Side-chain replacements in a nanobody against alkaline shock protein 23

The target was alkaline shock protein 23 from Clostridia: MSENKIAGGQIEIADEVIGVIAVTSALEVEGVSGNVSKALTEFFGKKGQTRCVKVAKDENEVVLDMDIIVNFGTKVQTVAEEVQKKVKSAVETMTGLQVPVVNVCVSGIVKEKAVKVQEEE

The starting nanobody, numbered sequentially like the target, was: QLQLVESGGGLVQAGGSMRLSCAASGSVQYFYLGWHRQAPGKQRELVAAILFGKITYDDSVKGRFTISRDNTKNTVYLQMNSLKVEDTAVYYCARLSMSSNGPIYWGQGTQVTVSS

Backbone model:
């Protein structure tokens, strides 16, 4: 971590904030089920405990484990890889932390419309 | 996937010390890794786990066992001090899921026998 060039203290980013960025970014990936939005409700239901994303942070590095649900008929491996890429980019961009690993487990498949598809009325 | 190979087990007197090693086929820096053990007739149980600076121990080994890693050697260690007969078990190195805290895969195991 470089020296602080601004007087007046330090900035820390809570695991909960990193988790929200990760989940929100994962939802932007085509093929990821909107059922993640129900998980967001449970995500903050008990003192910020996360069910679909776990965050480990050490100095300037973050490792994420995510569970996602994908839509039936998608290329599951491709969707999972896009989630890794999108989440890594979003967390690094928004927080300045490095994300060397994003682990993605596809824990379910559902038949439902993707949230992004319904935006084109 | 990491290949995990345990070593360092054997026979030791109660009150003694022993260090187990888990050699990985690749980087250990960014994965949730830990030690489990299985005593005769019992299920495998988590002993200690490490991810970055976060370390977890089972209550039965706190203060006696220390988990550590050497990222340059791709190795995770379990230092076991003040050993008791009830620590006798096969010890397994495992990769863990942060979501379930359960093992995703593990090595062949190494036998630790503590004699009175």
């Amino acid at each position: 971590m470089s020296e602080n060039k601004i007087a007046g203290g330090q900035i820390e980013i809570a695991d909960e904030v990193i988790g929200v960025i990760a989940v929100t970014s994962a939802l932007e990936v085509e093929g990821v089920s909107g059922n993640v939005s129900k998980a967001l409700t449970e995500f903050f239901g008990k003192k910020g405990q996360t069910r679909c994303v776990k965050v480990a942070k050490d100095e300037n590095e973050v490792v994420l484990d995510m569970d996602i649900i994908v839509n039936f008929g998608t290329k599951v491996q491709t969707v999972a890889e896009e989630v890794q890429k999108k989440v890594k980019s979003a967390v690094e961009t928004m927080t300045g932390l490095q994300v060397p690993v994003v682990n993605v487990c596809v824990s379910g498949i559902v038949k439902e419309k993707a949230v992004k598809v319904q935006e084109e009325e | 996937q990491l290949q995990l190979v345990e070593s360092g087990g054997g026979l030791v007197q109660a009150g003694g010390s022993m260090r187990l090693s888990c050699a990985a086929s690749g980087s250990v820096q960014y994965f949730y890794l830990g030690w489990h053990r299985q005593a005769p007739g019992k299920q495998r149980e988590l002993v200690a786990a490490i991810l970055f600076g976060k370390i977890t121990y089972d209550d039965s080994v706190k203060g006696r066992f220390t988990i550590s890693r050497d990222n340059t050697k791709n190795t995770v260690y379990l230092q076991m001090n003040s050993l008791k007969v009830e620590d006798t078990a096969v010890y397994y190195c495992a990769r863990l899921s942060m979501s379930s805290n359960g093992p995703i895969y593990w090595g062949q195991g190494t036998q630790v026998t503590v004699s009175s």

Every structure and outcome here was a computer prediction, not a lab measurement.

The first mutant combined Y30→N and S99→Y in the binder. Y30, in CDR1, had hydrogen-bonded to target E61 and rested against E61, V63, P100 and V101, while S99, in CDR3, had grazed target K54, D65 and D67. Compared with the start, the mutant was predicted to bind more weakly. It could not be placed reliably on the target. Losing the ring at 30 was a plausible cause, though neither replacement was isolated.

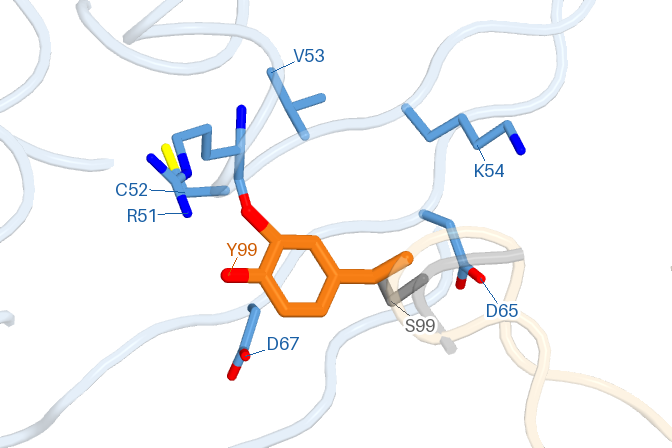
S99→Y is shown near target K54, D65 and D67, with the old side chain gray, the new one orange and target residues blue. These views use one predicted model apiece and draw its polar contacts as dashes; some don't hold up in repeat predictions, and the text doesn't count them.

M98→Y changed a CDR3 methionine that lay against target K54, V55 and D65, with a backbone hydrogen bond to D65. The modelled binder engaged the target less tightly than the start. Its position was uncertain, perhaps because a rigid ring could not follow the target strand as methionine did.

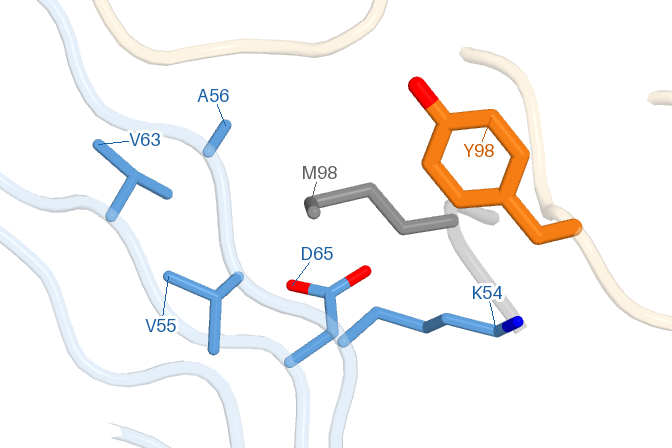
M98→Y is overlaid on the earlier pose beside target K54, V55 and D65.

F52→R replaced a CDR2 ring that covered target A56, K57, D58 and V63. Predicted binding fell, and no dependable arrangement emerged. Arginine could in principle pair with D58, but this patch probably needed a flat, nonpolar partner.

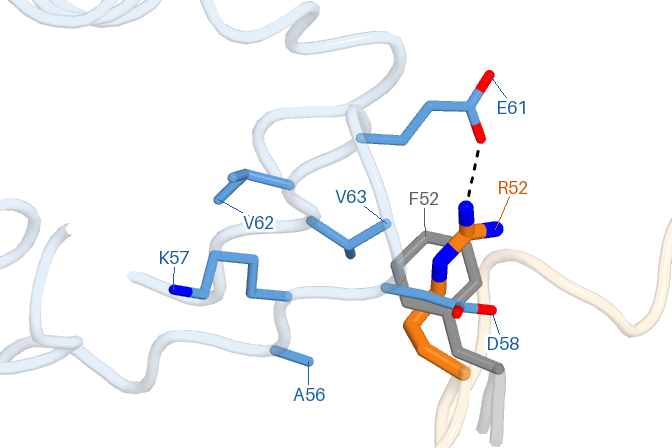
F52→R appears with target A56, K57, D58 and V63.

Next door, L51→F enlarged a leucine that touched target A56. The mutant was expected to bind less strongly than the start. Its contacts were unresolved, but the ring may have been too bulky for the space.

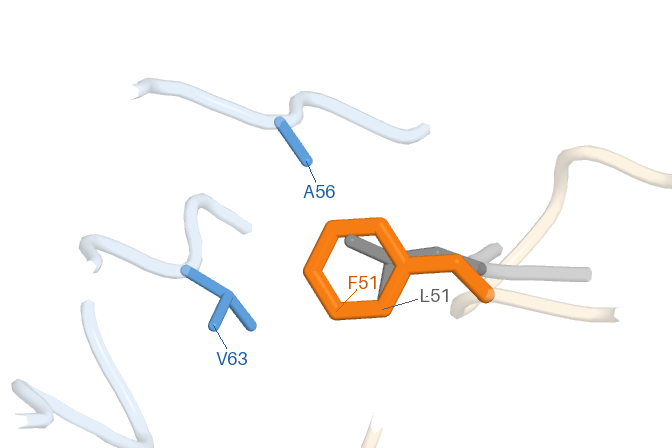
L51→F appears with target A56 and V63.

K54→Y and R95→Y came together. The binder's K54, in CDR2, had no steady target contact, and R95, in CDR3, only brushed target N103. With both tyrosines, the binder was predicted to hold more loosely. It lacked a clear placement, and the sparse original contacts did not explain the loss.

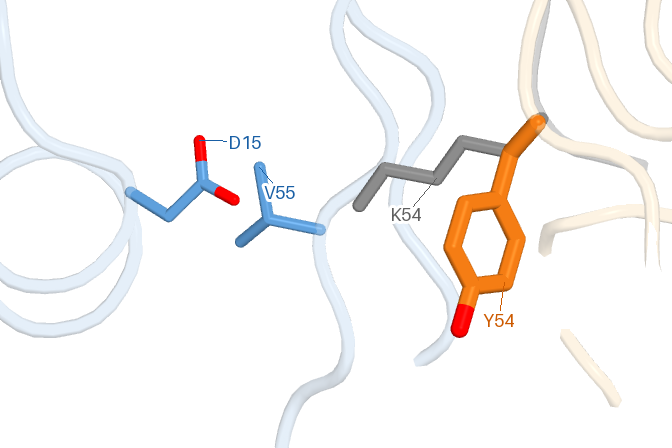
Binder K54→Y is overlaid on the earlier pose near target D15 and V55.

S99→R lengthened the serine that skimmed target K54, D65 and D67. Computed affinity went up, and this became the working design. Arginine lay along all three residues and formed salt bridges with both aspartates, so reach and charge probably each helped.

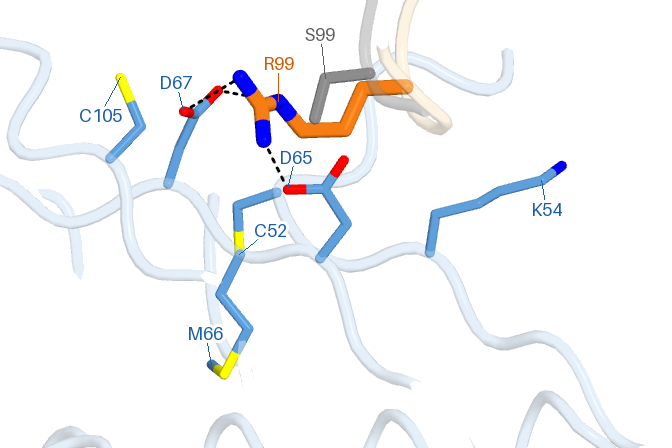
S99→R appears with target K54, D65 and D67.

Y30→L removed the tyrosine that spanned target E61, V63, P100 and V101. Against the working design, predicted binding was far weaker. No trustworthy complex emerged, suggesting that a nonpolar side chain alone was not enough here.

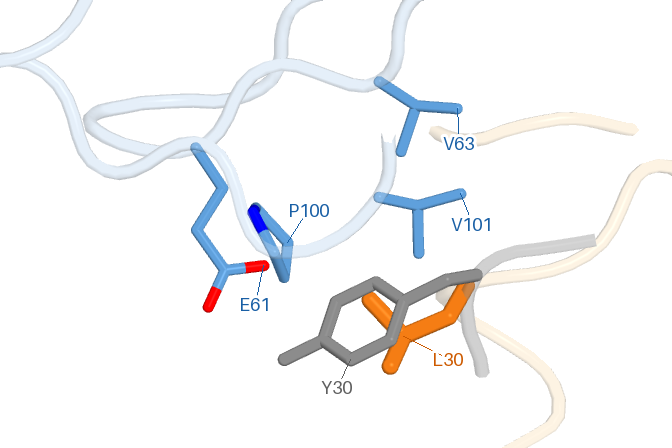
Y30→L appears with target E61, V63, P100 and V101.

Y30→T put a small hydroxyl-bearing residue in place of the same tyrosine, the hydrogen-bond partner of target E61. The modelled binder engaged far less tightly, with no settled position. Threonine was probably too short to reach E61 or cover the nonpolar patch beside it.

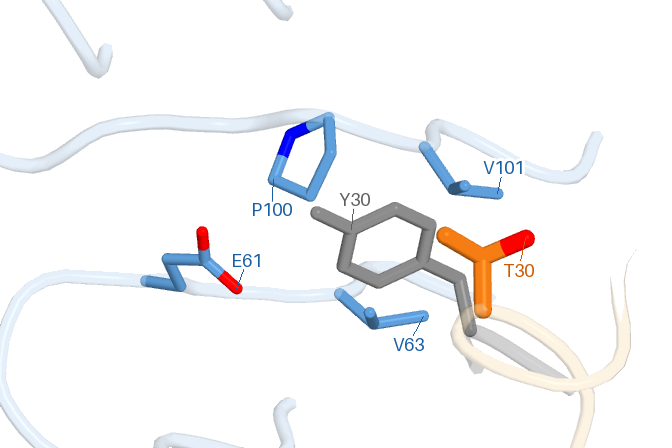
Y30→T appears with target E61, V63, P100 and V101.

F31→Y in CDR1 was paired with G53→K in CDR2. The old residues had made glancing contact with target N103 and D58, respectively. Predicted binding rose, and both replacements joined the working design. Y31 leaned on target V101, while K53 formed a salt bridge with target D58. Either new contact, or both, could have supplied the gain.

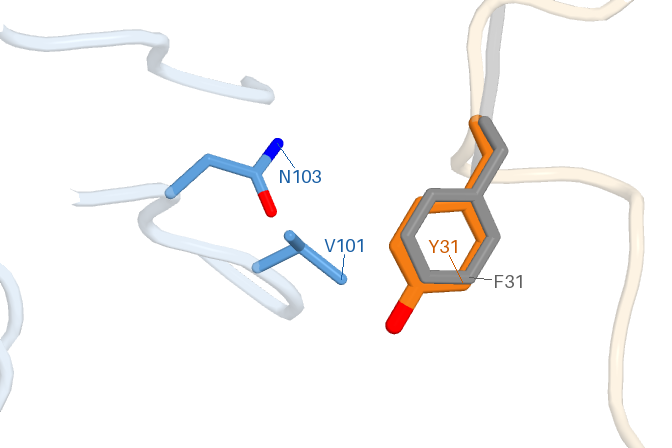
F31→Y appears with target V101 and N103.

Y30→F removed just the hydroxyl that bonded to target E61. The mutant was expected to bind less strongly than the working design. Phenylalanine still covered target E61, V63, P100 and V101, which pointed to the missing hydrogen bond as the cost.

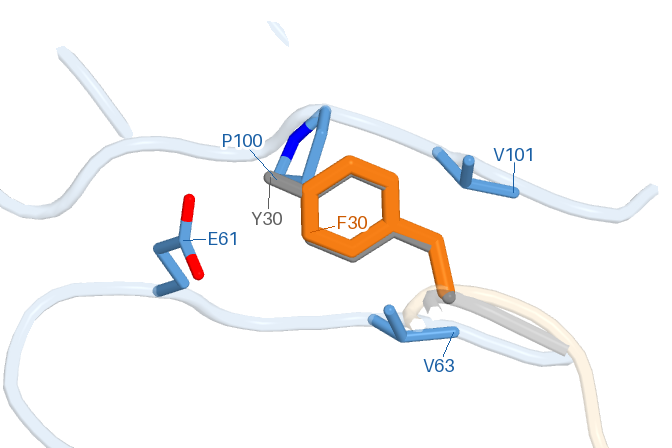
Y30→F appears with target E61, V63, P100 and V101.

M98→E introduced an acid where methionine now touched target K54, V55, A56 and D65. The binder's predicted hold loosened. Glutamate kept the backbone hydrogen bond and contact with K54 and D65, but lost V55 and A56. Reduced packing and a negative charge close to D65 probably both hurt.

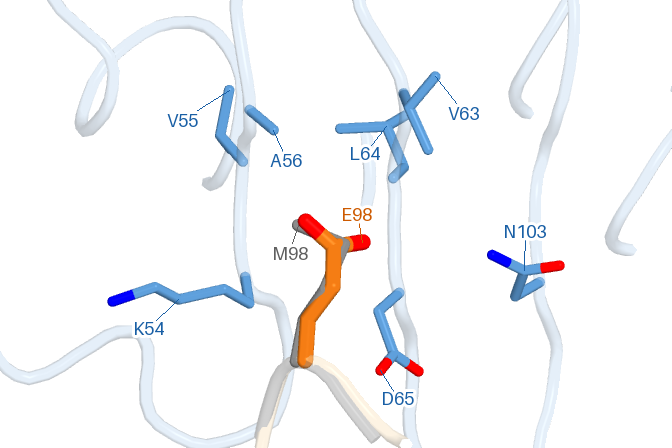
M98→E appears with target K54, V55, A56 and D65.

R95→N shortened an arginine that by now hydrogen-bonded to target N103. Computed affinity stayed about level, and the working design kept arginine. Asparagine made no lasting target contact, so that hydrogen bond seemed to contribute little.

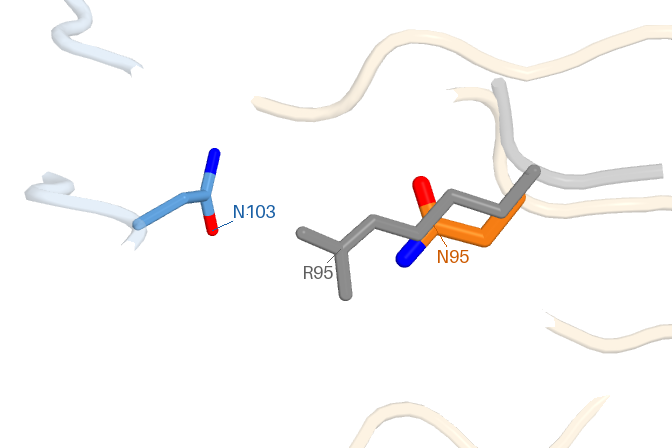
R95→N appears with target N103.

L51→M was combined with R99→E. L51 had touched target A56, while R99 had lain along target K54, D65, M66 and D67, bridging to both aspartates. Predicted binding was weaker than for the working design. M51 reached target V63 as well as A56, but E99 rested only against K54 and brought its negative charge near D67. Binder Y31 also lost target V101, and binder M98 lost target V55. The charge reversal was the likelier cause, though it was not tested alone.

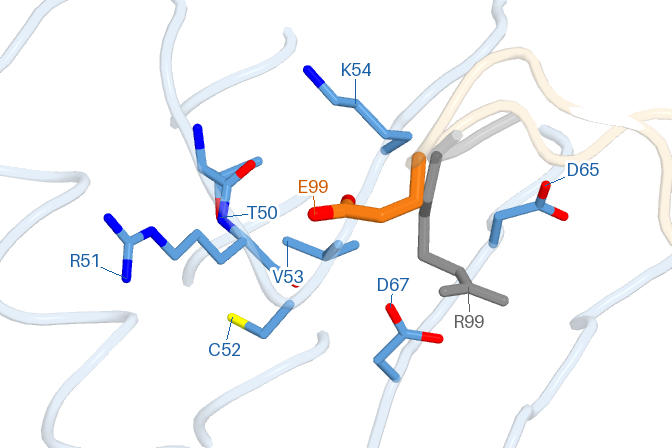
R99→E appears with target K54, D65 and D67.

L33→M came with R99→M. L33, in CDR1, had no steady contact with the target, whereas R99 held the salt bridges to target D65 and D67. The modelled binder engaged more tightly, and both replacements entered the working design. M99 gave up the bridges but kept contact with target K54, D65, M66 and D67 and added C52. Binder S97 gained a hydrogen bond to target D65 and binder M98 reached target V63, while binder R95 lost its bond to target N103. A closer CDR3 fit may have outweighed the lost charge pairing. M33 made no steady contact either, but could have helped indirectly.

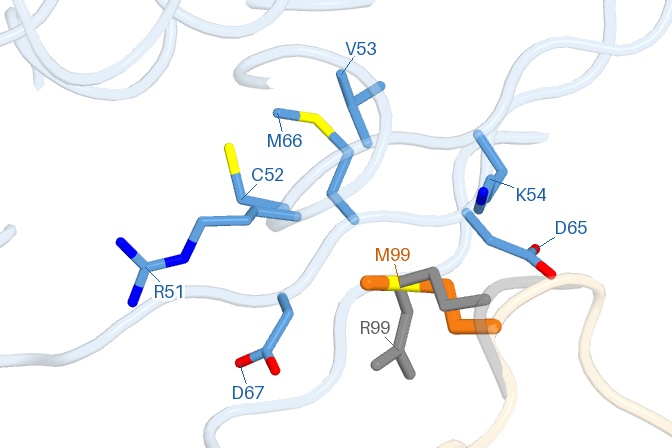
R99→M appears with target C52, K54, D65, M66 and D67.

K53→M took the charge from a position that now formed salt bridges with target D58 and E59. Predicted binding fell. Methionine merely grazed D58. Binder S97 lost its bond to target D65 and binder M98 lost target V55, although binder R95 regained target N103. Since methionine is similar to lysine in length, the positive charge was probably what mattered.

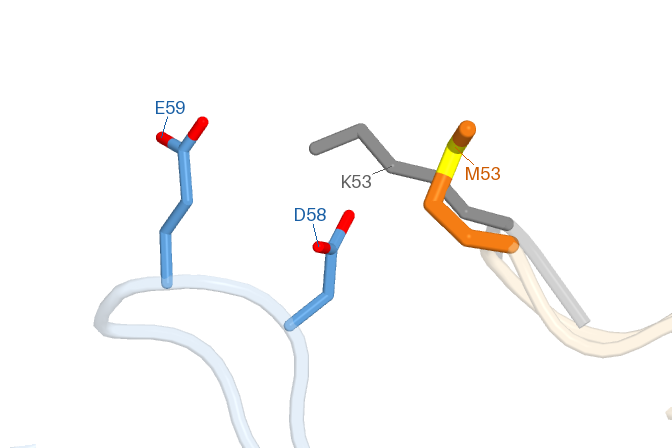
K53→M appears with target D58 and E59.

Y30→L was tried again on the updated working design, where tyrosine still bonded to target E61 and covered V63, P100 and V101. The mutant was expected to bind far less strongly, and its placement was unreliable. The contacts gained elsewhere apparently could not make up for this tyrosine.

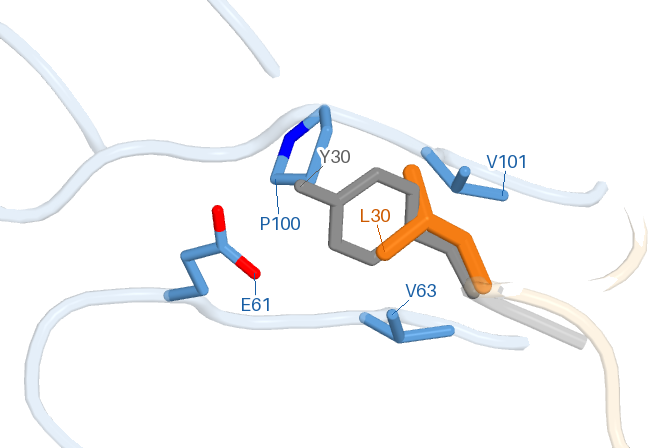
Y30→L appears with target E61, V63, P100 and V101.

M98→L and M99→R changed adjacent CDR3 residues. M98 had contacted target K54, V55, A56, V63, L64 and D65, and M99 had contacted target C52, K54, D65, M66 and D67. With both replaced, the binder was predicted to hold far more loosely. L98 retained only K54 and D65, including the backbone hydrogen bond. R99 formed a salt bridge with D67 but lost C52 and M66, and binder S97 lost its bond to target D65. Arginine had served at 99 before, so shorter, branched leucine may have caused much of the loss, but the two effects were not separated.

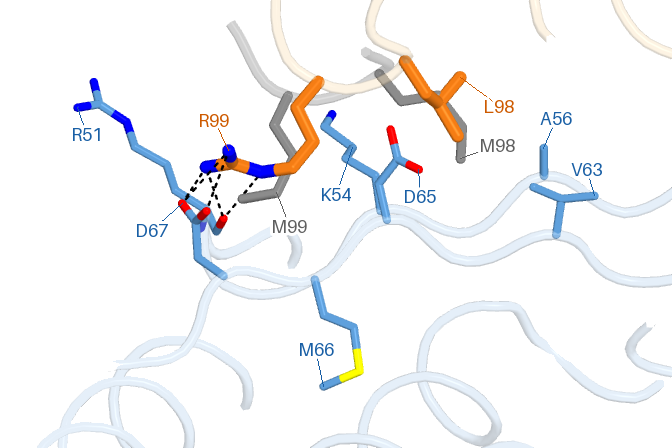
M98→L and M99→R appear with target K54, A56, V63, D65, M66 and D67.

The best design overall carried F31→Y, L33→M, G53→K and S99→M. It was predicted to bind far better than the start, with moderate confidence in the modelled interface. Its sequence was: QLQLVESGGGLVQAGGSMRLSCAASGSVQYYYMGWHRQAPGKQRELVAAILFKKITYDDSVKGRFTISRDNTKNTVYLQMNSLKVEDTAVYYCARLSMMSNGPIYWGQGTQVTVSS

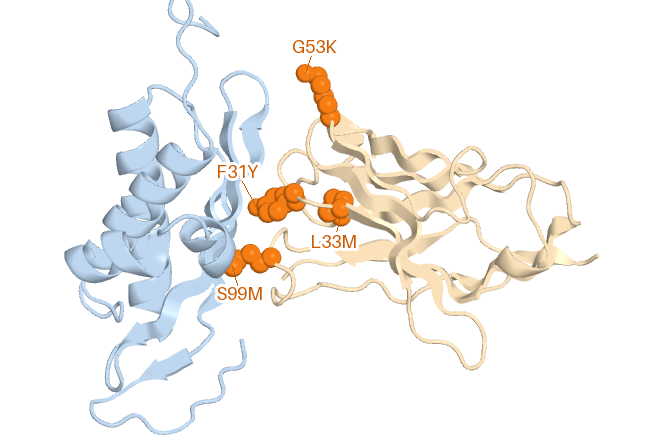
The whole final complex is shown with the target pale blue, the binder pale orange and side chains that differ from the start as orange spheres.

The predictions favored a binder that covered the target's exposed strands with aromatic and flexible nonpolar side chains. The clearest preference was tyrosine at binder position 30, with its ring over target V63, P100 and V101 and its hydroxyl at E61. In CDR2, they favored leucine at 51 and phenylalanine at 52 around target A56, and a positive charge at 53 facing target D58 and E59. In CDR3, they favored methionine at 98 and a long side chain at 99, where arginine beat serine and methionine did better still when accompanied by M33. Binder Y31, S97 and P103 added contacts with target V101, D65 and C105, respectively, though their separate worth was untested.

The predictions argued against shrinking binder position 30 or removing its hydroxyl, putting rings at 51 or 98, trading the ring at 52 for arginine, neutralizing 53, and placing acids at 98 or, probably, 99 beside the target's aspartates.